Designing a minibinder against an Actinomycetes thioesterase

The target is a thioesterase from Actinomycetes, with the sequence: MAAGETLQVDDGGRLIAFTYDDMMRYHGPHSPAGVAVAFKVMQRAFGELCADAPPPRRSVAVRTAFRGPGARDGFEAVLRAVTGGRYVVDRSLVRGDRGRLLEDFVFEVTIGRRAATLLLRDGFVTEEFIDLARIEGRTPEQERRLDELKAALAQQVMAADARDLFDLE

The starting binder has the sequence: MTIDEIYDRLYHVYYGGKSDRGEMERVLAEGEQYVADHPGNPADEDSFIWARNLIRKIRAYLERTAQ

A model of the two together, with the target as the first chain:
């Protein structure tokens, strides 16, 4: 479980806090790494775009090249962004020059009139992870290995400082 | 309709927890038909792989739970 780190948003004048575990309870056990990435994206972006106070919950929008369902659910749990029409998968954001491991991990976060683009740094996603994720009709052993890699990546991401996880643009 | 939209529908019926069996069967059929009618191109290859893997999971679930 997360070490007590929280994300805070202001919902109509009332502060609410979410942990990684809250997001995981919403998502289920399936994509813990994507949930972790969404947590750290919000943590970094809130600090960068709204450092003085938790952002108004409905002011936060996300555009991303990343299609993972864990990240989608993480943004929904904290921001209601999918429900609110403030979450968009936009493949034009792919950064092919960053290579096959990183090209999809691109998150543009907007809070009010301010925006930042967060790009996952090298050193977290592995070739083994991507190769297994791309196998059609994985064997039970491959599914177990991929689950292990998802859990390990989630742990690594949650343990990292959000400033160390992303390049900013 | 795009491959991303089909993937989202498949994901919702399998992981979303709100769909009854009939809706799951309908969305599975839509996904299978879409994939058959829209062969992937290089730009969408991963999305089709993900969709097919989810289709396999849904089909297995429905077979496992059949009366």
């Amino acid at each position: 479980m997360a070490a007590g780190e929280t994300l805070q948003v202001d919902d109509g004048g009332r502060l609410i806090a979410f942990t990684y575990d809250d997001m995981m309870r919403y998502h289920g056990p399936h994509s813990p790494a994507g949930v972790a990435v969404a947590f750290k994206v919000m943590q970094r972006a809130f600090g960068e775009l709204c450092a003085d106070a938790p952002p108004p919950r409905r002011s936060v929008a996300v555009r991303t090249a990343f299609r993972g369902p864990g990240a989608r659910d993480g943004f929904e749990a904290v921001l209601r962004a999918v429900t609110g029409g403030r979450y968009v998968v936009d493949r034009s954001l792919v950064r092919g020059d960053r290579g096959r491991l990183l090209e999809d991990f691109v998150f543009e976060v907007t809070i009010g009139r301010r925006a930042a683009t967060l790009l996952l740094r090298d050193g977290f996603v592995t070739e083994e992870f991507i190769d297994l994720a791309r196998i059609e009709g994985r064997t039970p052993e491959q599914e177990r290995r991929l689950d292990e890699l998802k859990a390990a990546l989630a742990q690594q991401v949650m343990a990292a400082d959000a400033r160390d996880l992303f390049d900013l643009e | 309709m795009t491959i991303d939209e089909i993937y989202d529908r498949l994901y919702h019926v399998y992981y979303g927890g709100k769909s009854d069996r009939g809706e799951m069967e309908r969305v599975l059929a839509e996904g299978e038909q879409y994939v058959a009618d829209h062969p992937g191109n290089p730009a969408d290859e991963d999305s089709f792989i993900w969709a097919r893997n989810l289709i396999r999971k849904i089909r297995a679930y429905l077979e496992r739970t059949a009366q």

All structures and binding effects described here come from computation, and none has been measured.

The first variant, I49V+W50L, is predicted to bind about as tightly as the starting design. Both replacements shrink hydrophobic side chains in the binder's third helix. Neither design can be placed reliably on the target, so there are no trustworthy contacts to compare. The starting design remains the reference, the best design so far and the one on which each new variant is built.

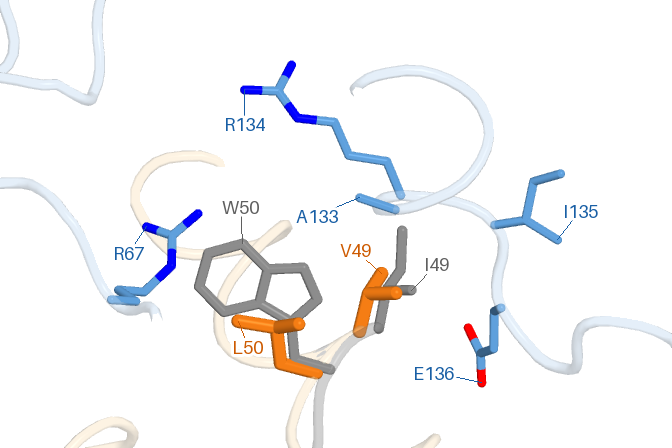
I49V+W50L is shown near target Arg67, Arg134 and Glu136, with old side chains in gray, new ones in orange and target residues in blue. Dashes in these pictures mark polar contacts in a single prediction; the text follows the consensus of the predictions, so the two can differ.

D8N+R56A is predicted to bind more weakly than the reference. It removes a negative charge from the binder's first helix and a positive charge from its third. The binding position is still uncertain, and neither replacement can be singled out as the cause. Both are dropped.

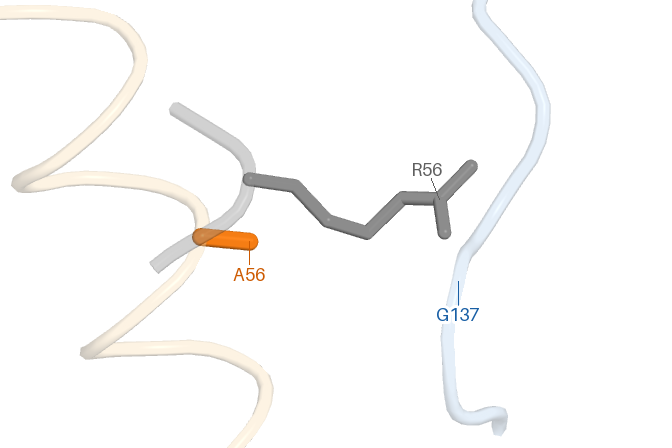
R56A is shown with target Gly137.

With I49N, the prediction is also for weaker binding. A polar amide takes the place of a branched hydrocarbon in the third helix. Asparagine is less suited to burial and to helix formation than isoleucine, which may matter, but no dependable model of the complex is available to check this. Ile49 stays.

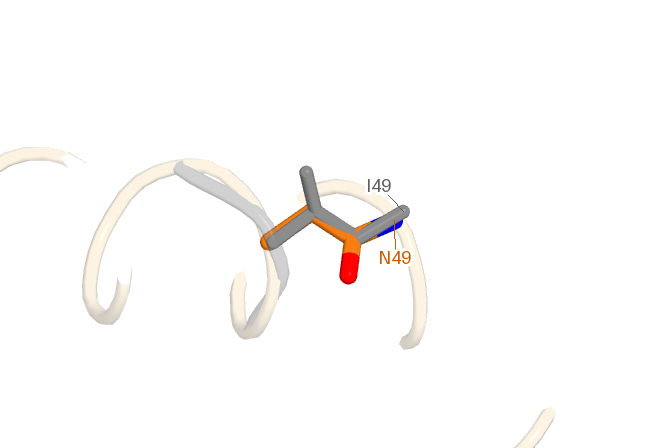
I49N is shown with the old binder laid onto the new pose, and no target residue is close enough to be drawn.

R52L, which trades a long, positive side chain in the third helix for a hydrophobic one, is predicted to bind more weakly. The lost charge is a possible cause, although the placement is too uncertain to identify a partner for it. The reference keeps Arg52.

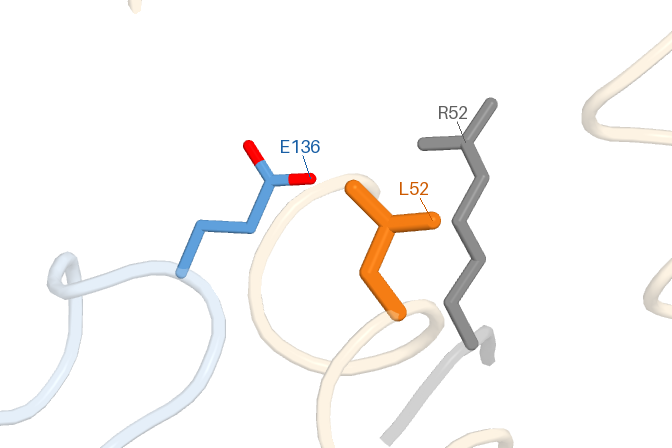
R52L is shown with target Glu136.

D4N+R56Y is predicted to bind more weakly too. It neutralizes Asp4 in the first helix and puts an aromatic ring in place of Arg56. This variant also lacks a well-defined position on the target, so contacts cannot explain the result, and the pair is set aside.

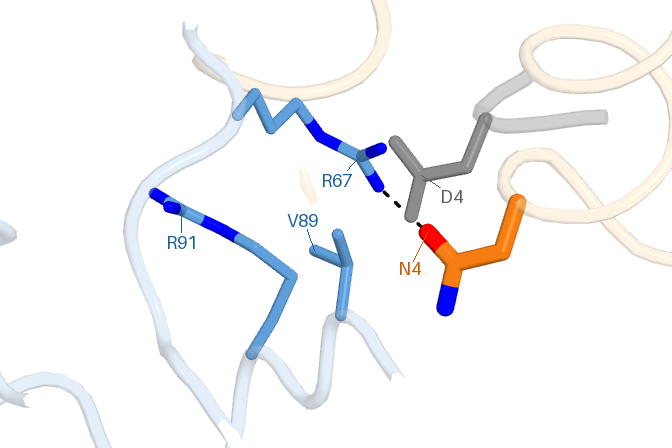
D4N is shown with target Arg67, Val89 and Arg91.

D4I is predicted to bind far more tightly, and it becomes the reference. The binder now takes up a well-defined position, with its new Ile4 resting against target Arg67, Val89 and Arg91. Two arginines might seem to call for an aspartate, but an arginine's charged tip sits on a hydrocarbon stalk. Together with the valine, those stalks probably make a greasy patch that suits isoleucine better than a small, charged side chain.

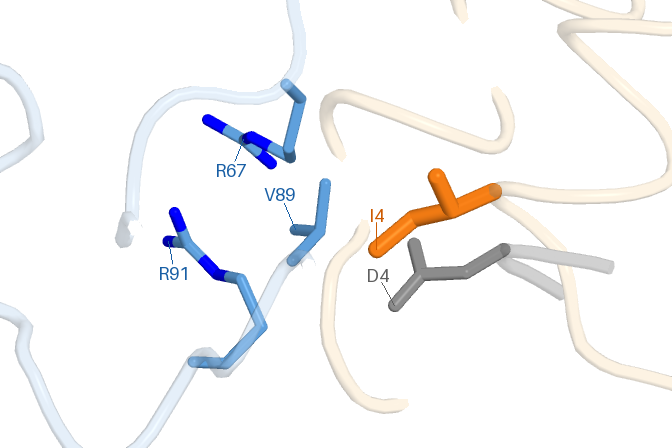
D4I is shown with target Arg67, Val89 and Arg91.

For Y11S+I49A+R56M, predicted binding is far weaker. In the reference, binder Tyr11 hydrogen-bonds to target His27 and Ser31 and lies against His27 and Pro69. Binder Ile49 touches target Glu136, while binder Arg56 contacts Glu136 and Gly137 and forms a salt bridge, a pairing of opposite charges, with the glutamate. The variant has no reliable placement. Stripping bulk and charge from two helices at once is a plausible cause, though the share of each replacement is unknown. None is kept.

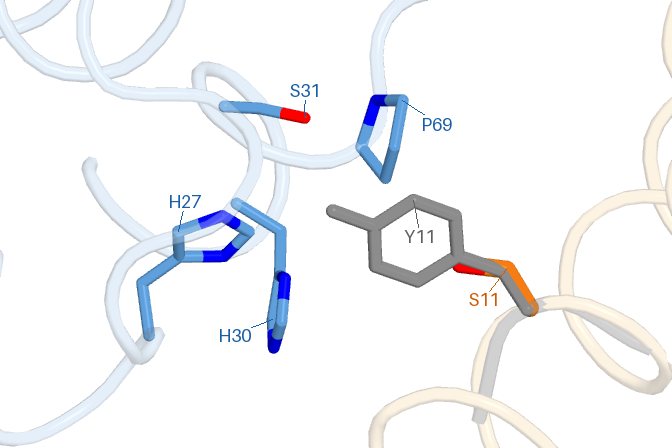
Y11S is shown with target His27, His30, Ser31 and Pro69, with the variant laid onto the earlier design's pose.

R52K leaves predicted binding essentially unchanged. Like the arginine before it, binder Lys52 lies against target Glu136 and forms a salt bridge with it. Either long, positive side chain appears able to do this job, which also fits the earlier setback with leucine. With nothing gained, the reference keeps its arginine.

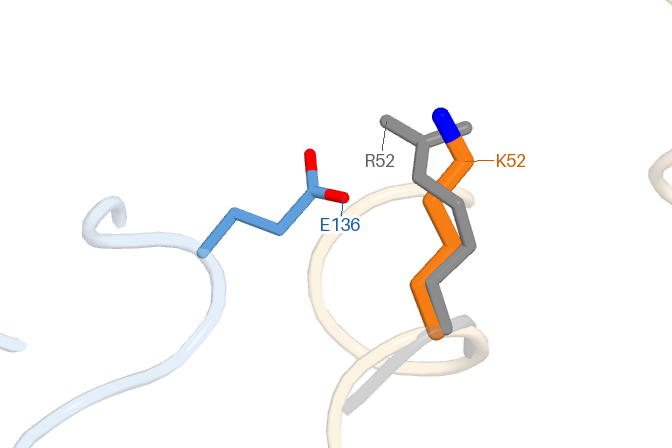
R52K is shown with target Glu136.

D44R+R52K is predicted to bind far more weakly, and it is discarded. In the reference, Asp44, in the loop before the binder's third helix, sits against target Arg67 and forms a salt bridge with it. The variant no longer settles into a clear position. Since R52K alone makes little difference on this same reference, D44R is the likely cause, presumably because it turns an attraction to Arg67 into a repulsion.

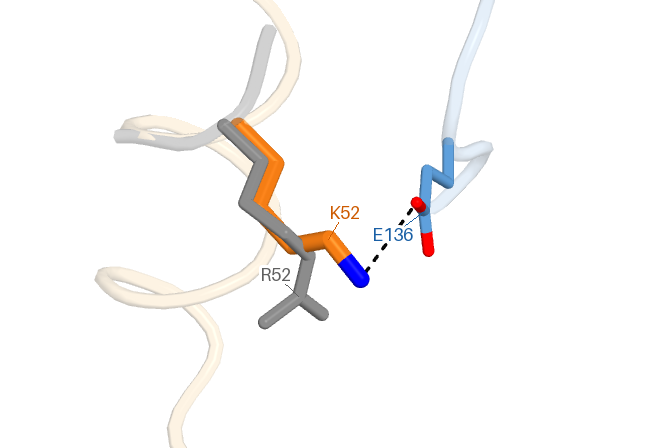
R52K, one of the two replacements, is shown with target Glu136.

Y11I+H12K is predicted to bind more tightly and takes over as the reference. Binder Ile11 gives up the tyrosine's contacts with target His27 and Ser31, keeps the contact with Pro69 and adds one with Arg72. Binder His12 has no lasting target contact, and the lysine that replaces it comes near target Arg72, a meeting of like charges that offers no obvious benefit.

Other contacts shift as well. Binder Tyr7 moves from target Pro69 to Arg67, where it hydrogen-bonds to the backbone, and binder Tyr15 gains contact with Pro69. Binder Ile4 and Asp44 stop packing against Arg67. A compact hydrophobic residue at position 11 may let the first helix sit better, but the gain can only be assigned to the pair.

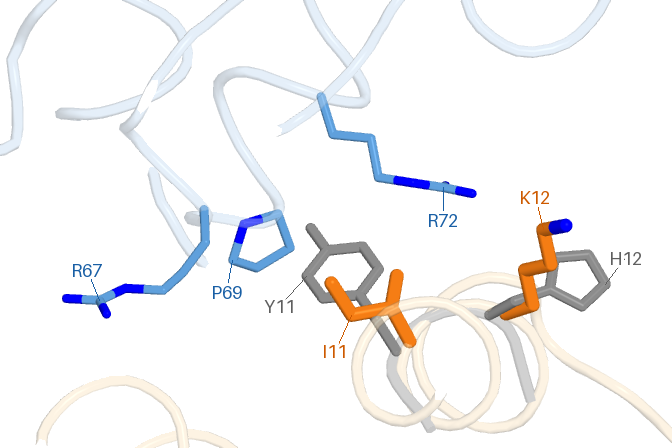
Y11I+H12K is shown with target Arg67, Pro69 and Arg72, with the old binder laid onto the new pose.

D44P is predicted to bind far more weakly and is not kept. In the current reference, binder Asp44 touches target Arg91 and forms a salt bridge with it, whereas proline makes no persistent contact. The hydrogen bonds from binder Tyr7 to the target Arg67 backbone and from binder Ser47 to Arg91 also disappear, as does the contact of binder Ile49 with Arg134. Proline removes the charge and restricts the backbone, so it may disturb the loop and its neighbors. Together with D44R, this suggests that position 44 does best with an acid.

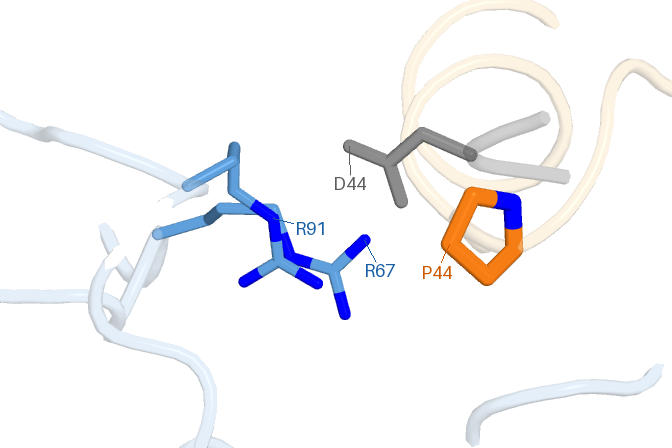
D44P is shown with target Arg67 and Arg91.

The prediction for I11Q+R56Q is far weaker binding, so the reference stands. Binder Ile11 normally rests on target Pro69 and Arg72, and binder Arg56 contacts Glu136 and Gly137, pairing its charge with the glutamate. With glutamine at both positions, the complex becomes uncertain. A neutral amide is a poor substitute for either a hydrophobic surface or a positive charge, so either loss could be responsible.

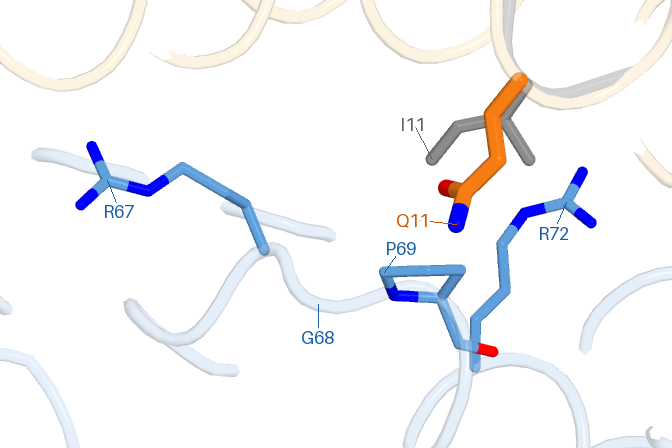
I11Q is shown with target Arg67, Gly68, Pro69 and Arg72, with the variant laid onto the earlier design's pose.

Y15K+R52N+N53Q is predicted to bind far more weakly and is also dropped. In the reference, binder Tyr15 lies against target His30 and Pro69, and binder Arg52 pairs with Glu136. Binder Asn53 touches Glu136 and hydrogen-bonds to the backbone of Ile135 and Gly137. The variant cannot be placed with confidence. It loses a ring and the charge at position 52, and glutamine's extra carbon may spoil hydrogen bonds that need a precise reach. These effects cannot be separated here.

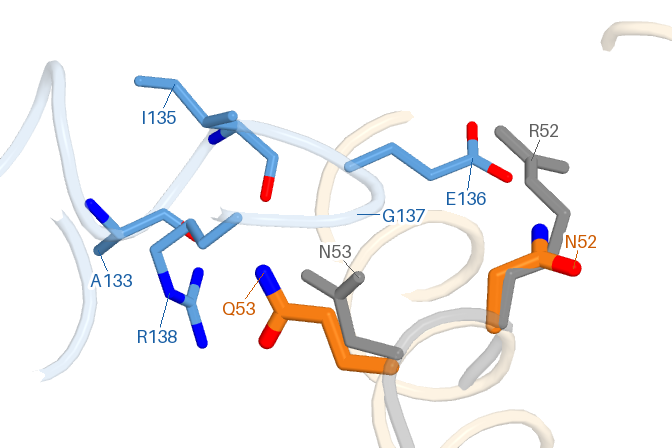
R52N+N53Q is shown with target Ile135, Glu136 and Gly137, with the variant laid onto the earlier design's pose.

I6M+K18R+W50L is predicted to bind more tightly, and all three replacements pass into the new reference. Binder position 6, in the first helix, and position 18, in a loop, make no consistent target contact before or after. Binder Trp50 contacts target Arg67 and Gly68, while the smaller Leu50 touches only Arg67.

Elsewhere, binder Ile4 regains contact with Arg67, and binder Asp46 is no longer close to the like-charged target Asp104. Binder Tyr7 loses its hydrogen bond to the Arg67 backbone, and Asp44 stops packing against Arg91. Leucine may allow a better fit around Arg67, but W50L is never tested alone, and the other two replacements could act through the binder's own fold.

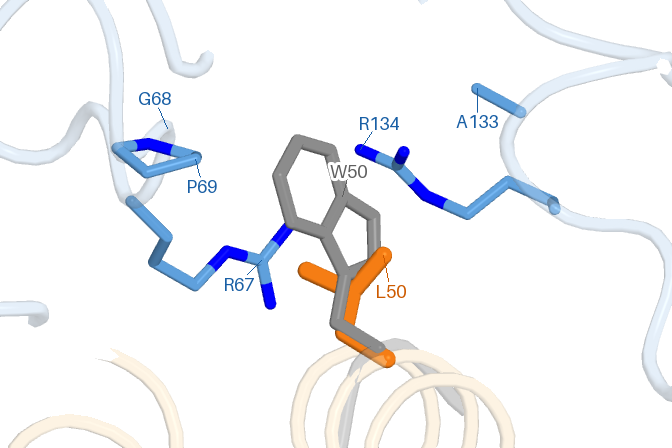
W50L is shown with target Arg67, Gly68, Pro69, Ala133 and Arg134.

On this new reference, R52K is again predicted to bind about equally well. Binder Lys52 preserves both the packing and the salt bridge with target Glu136. Binder Lys57 comes near target Lys150, and binder Asp44 loses its salt bridge with Arg91, with little net effect. That particular bridge therefore seems dispensable while the aspartate itself remains. Arg52 is retained.

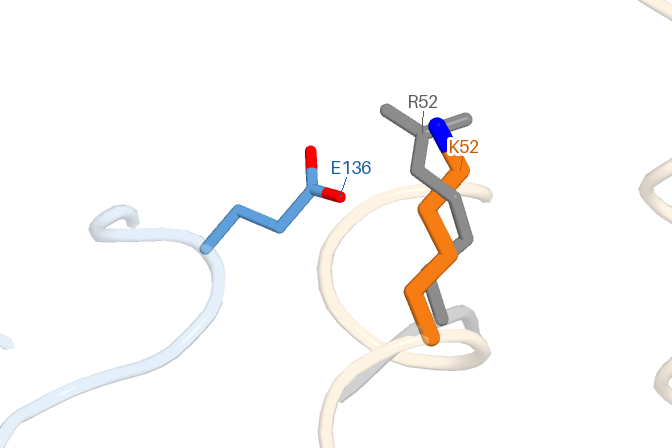
R52K is shown with target Glu136.

D8N+I49V is predicted to bind more weakly, and neither replacement is adopted. Binder Asp8 forms a salt bridge with target Arg72, whereas Asn8 only grazes Arg72 and Val89. Binder Val49 still touches target Glu136, as the isoleucine does. Binder Asp46 also stops packing against target Arg134, and binder Lys57 gains a salt bridge with Glu143. The lost charge pair at position 8 is the likeliest explanation and fits the earlier result with D8N+R56A, although D8N is never isolated.

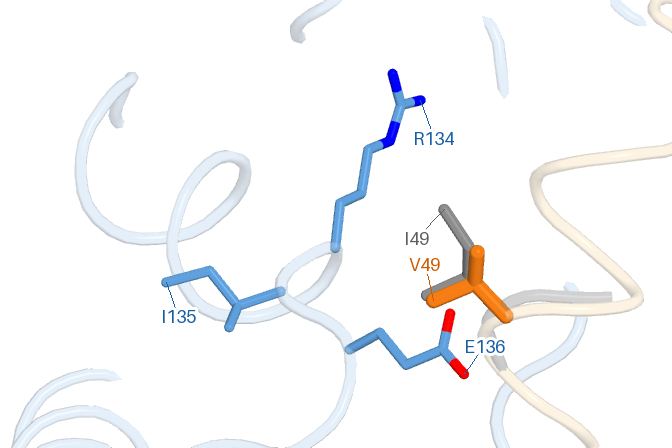
I49V is shown with target Arg134, Ile135 and Glu136.

K57E is predicted to bind far more weakly and is rejected. Binder Lys57, in the third helix, sits near the like-charged target Arg138, so reversing its charge looks attractive. Yet Glu57 makes no stable contact with the target, and the contacts alone do not explain so large a drop. One possibility is that the acid is repelled by target Glu143, which Lys57 reaches in the previous variant. A single nearby charge can be a poor guide to what a position needs.

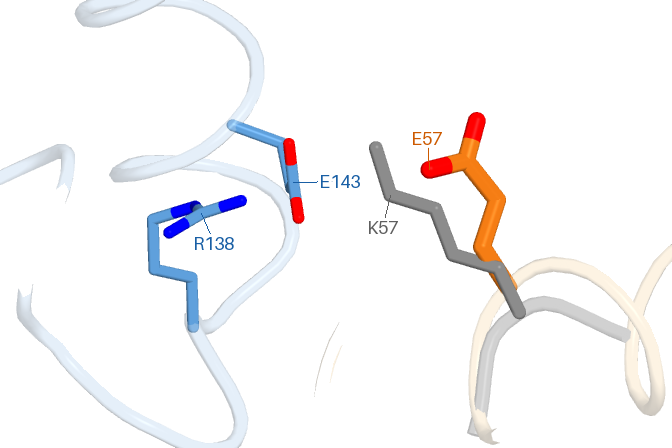
K57E is shown with target Arg138 and Glu143.

The best design overall carries D4I, I6M, Y11I, H12K, K18R and W50L. It has a confidently modelled interface and is predicted to bind far more tightly than the starting design.

Its sequence is: MTIIEMYDRLIKVYYGGRSDRGEMERVLAEGEQYVADHPGNPADEDSFILARNLIRKIRAYLERTAQ

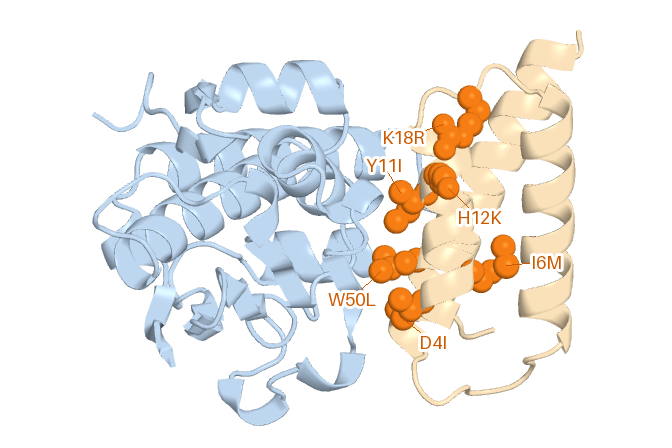
The whole final complex is shown with the target in pale blue, the binder in pale orange and the side chains that differ from the start as orange spheres.

Against this target, the predictions favor a binder whose first helix offers hydrophobic side chains to the surface around target Arg67, Pro69 and Val89. The clearest case is isoleucine at binder position 4, against Arg67, Val89 and Arg91. Binder Ile11 on Pro69 and Arg72, Tyr15 on His30 and Pro69, and Tyr7 and the third helix's Leu50 on Arg67 extend this packing, though none is tested alone. Acidic binder residues meet the charged tips of the target's arginines: Asp8 pairs with Arg72, Asp44 with Arg67 and Arg91, and Asp46 with Arg134.

Along the target loop around Glu136, the predictions favor arginine or lysine at binder position 52 and a hydrophobic residue at 49. They also support keeping Asn53 for its hydrogen bonds to the target backbone, Arg56 against Gly137, and Lys57, although the evidence for positions 53 and 56 comes only from combined replacements.

The changes to avoid, on these predictions, are a return to aspartate at binder position 4, proline or arginine at 44, asparagine at 49, loss of the positive charge at 52 and glutamate at 57. With less certainty, they also argue against neutralizing Asp8 or putting serine or glutamine at position 11.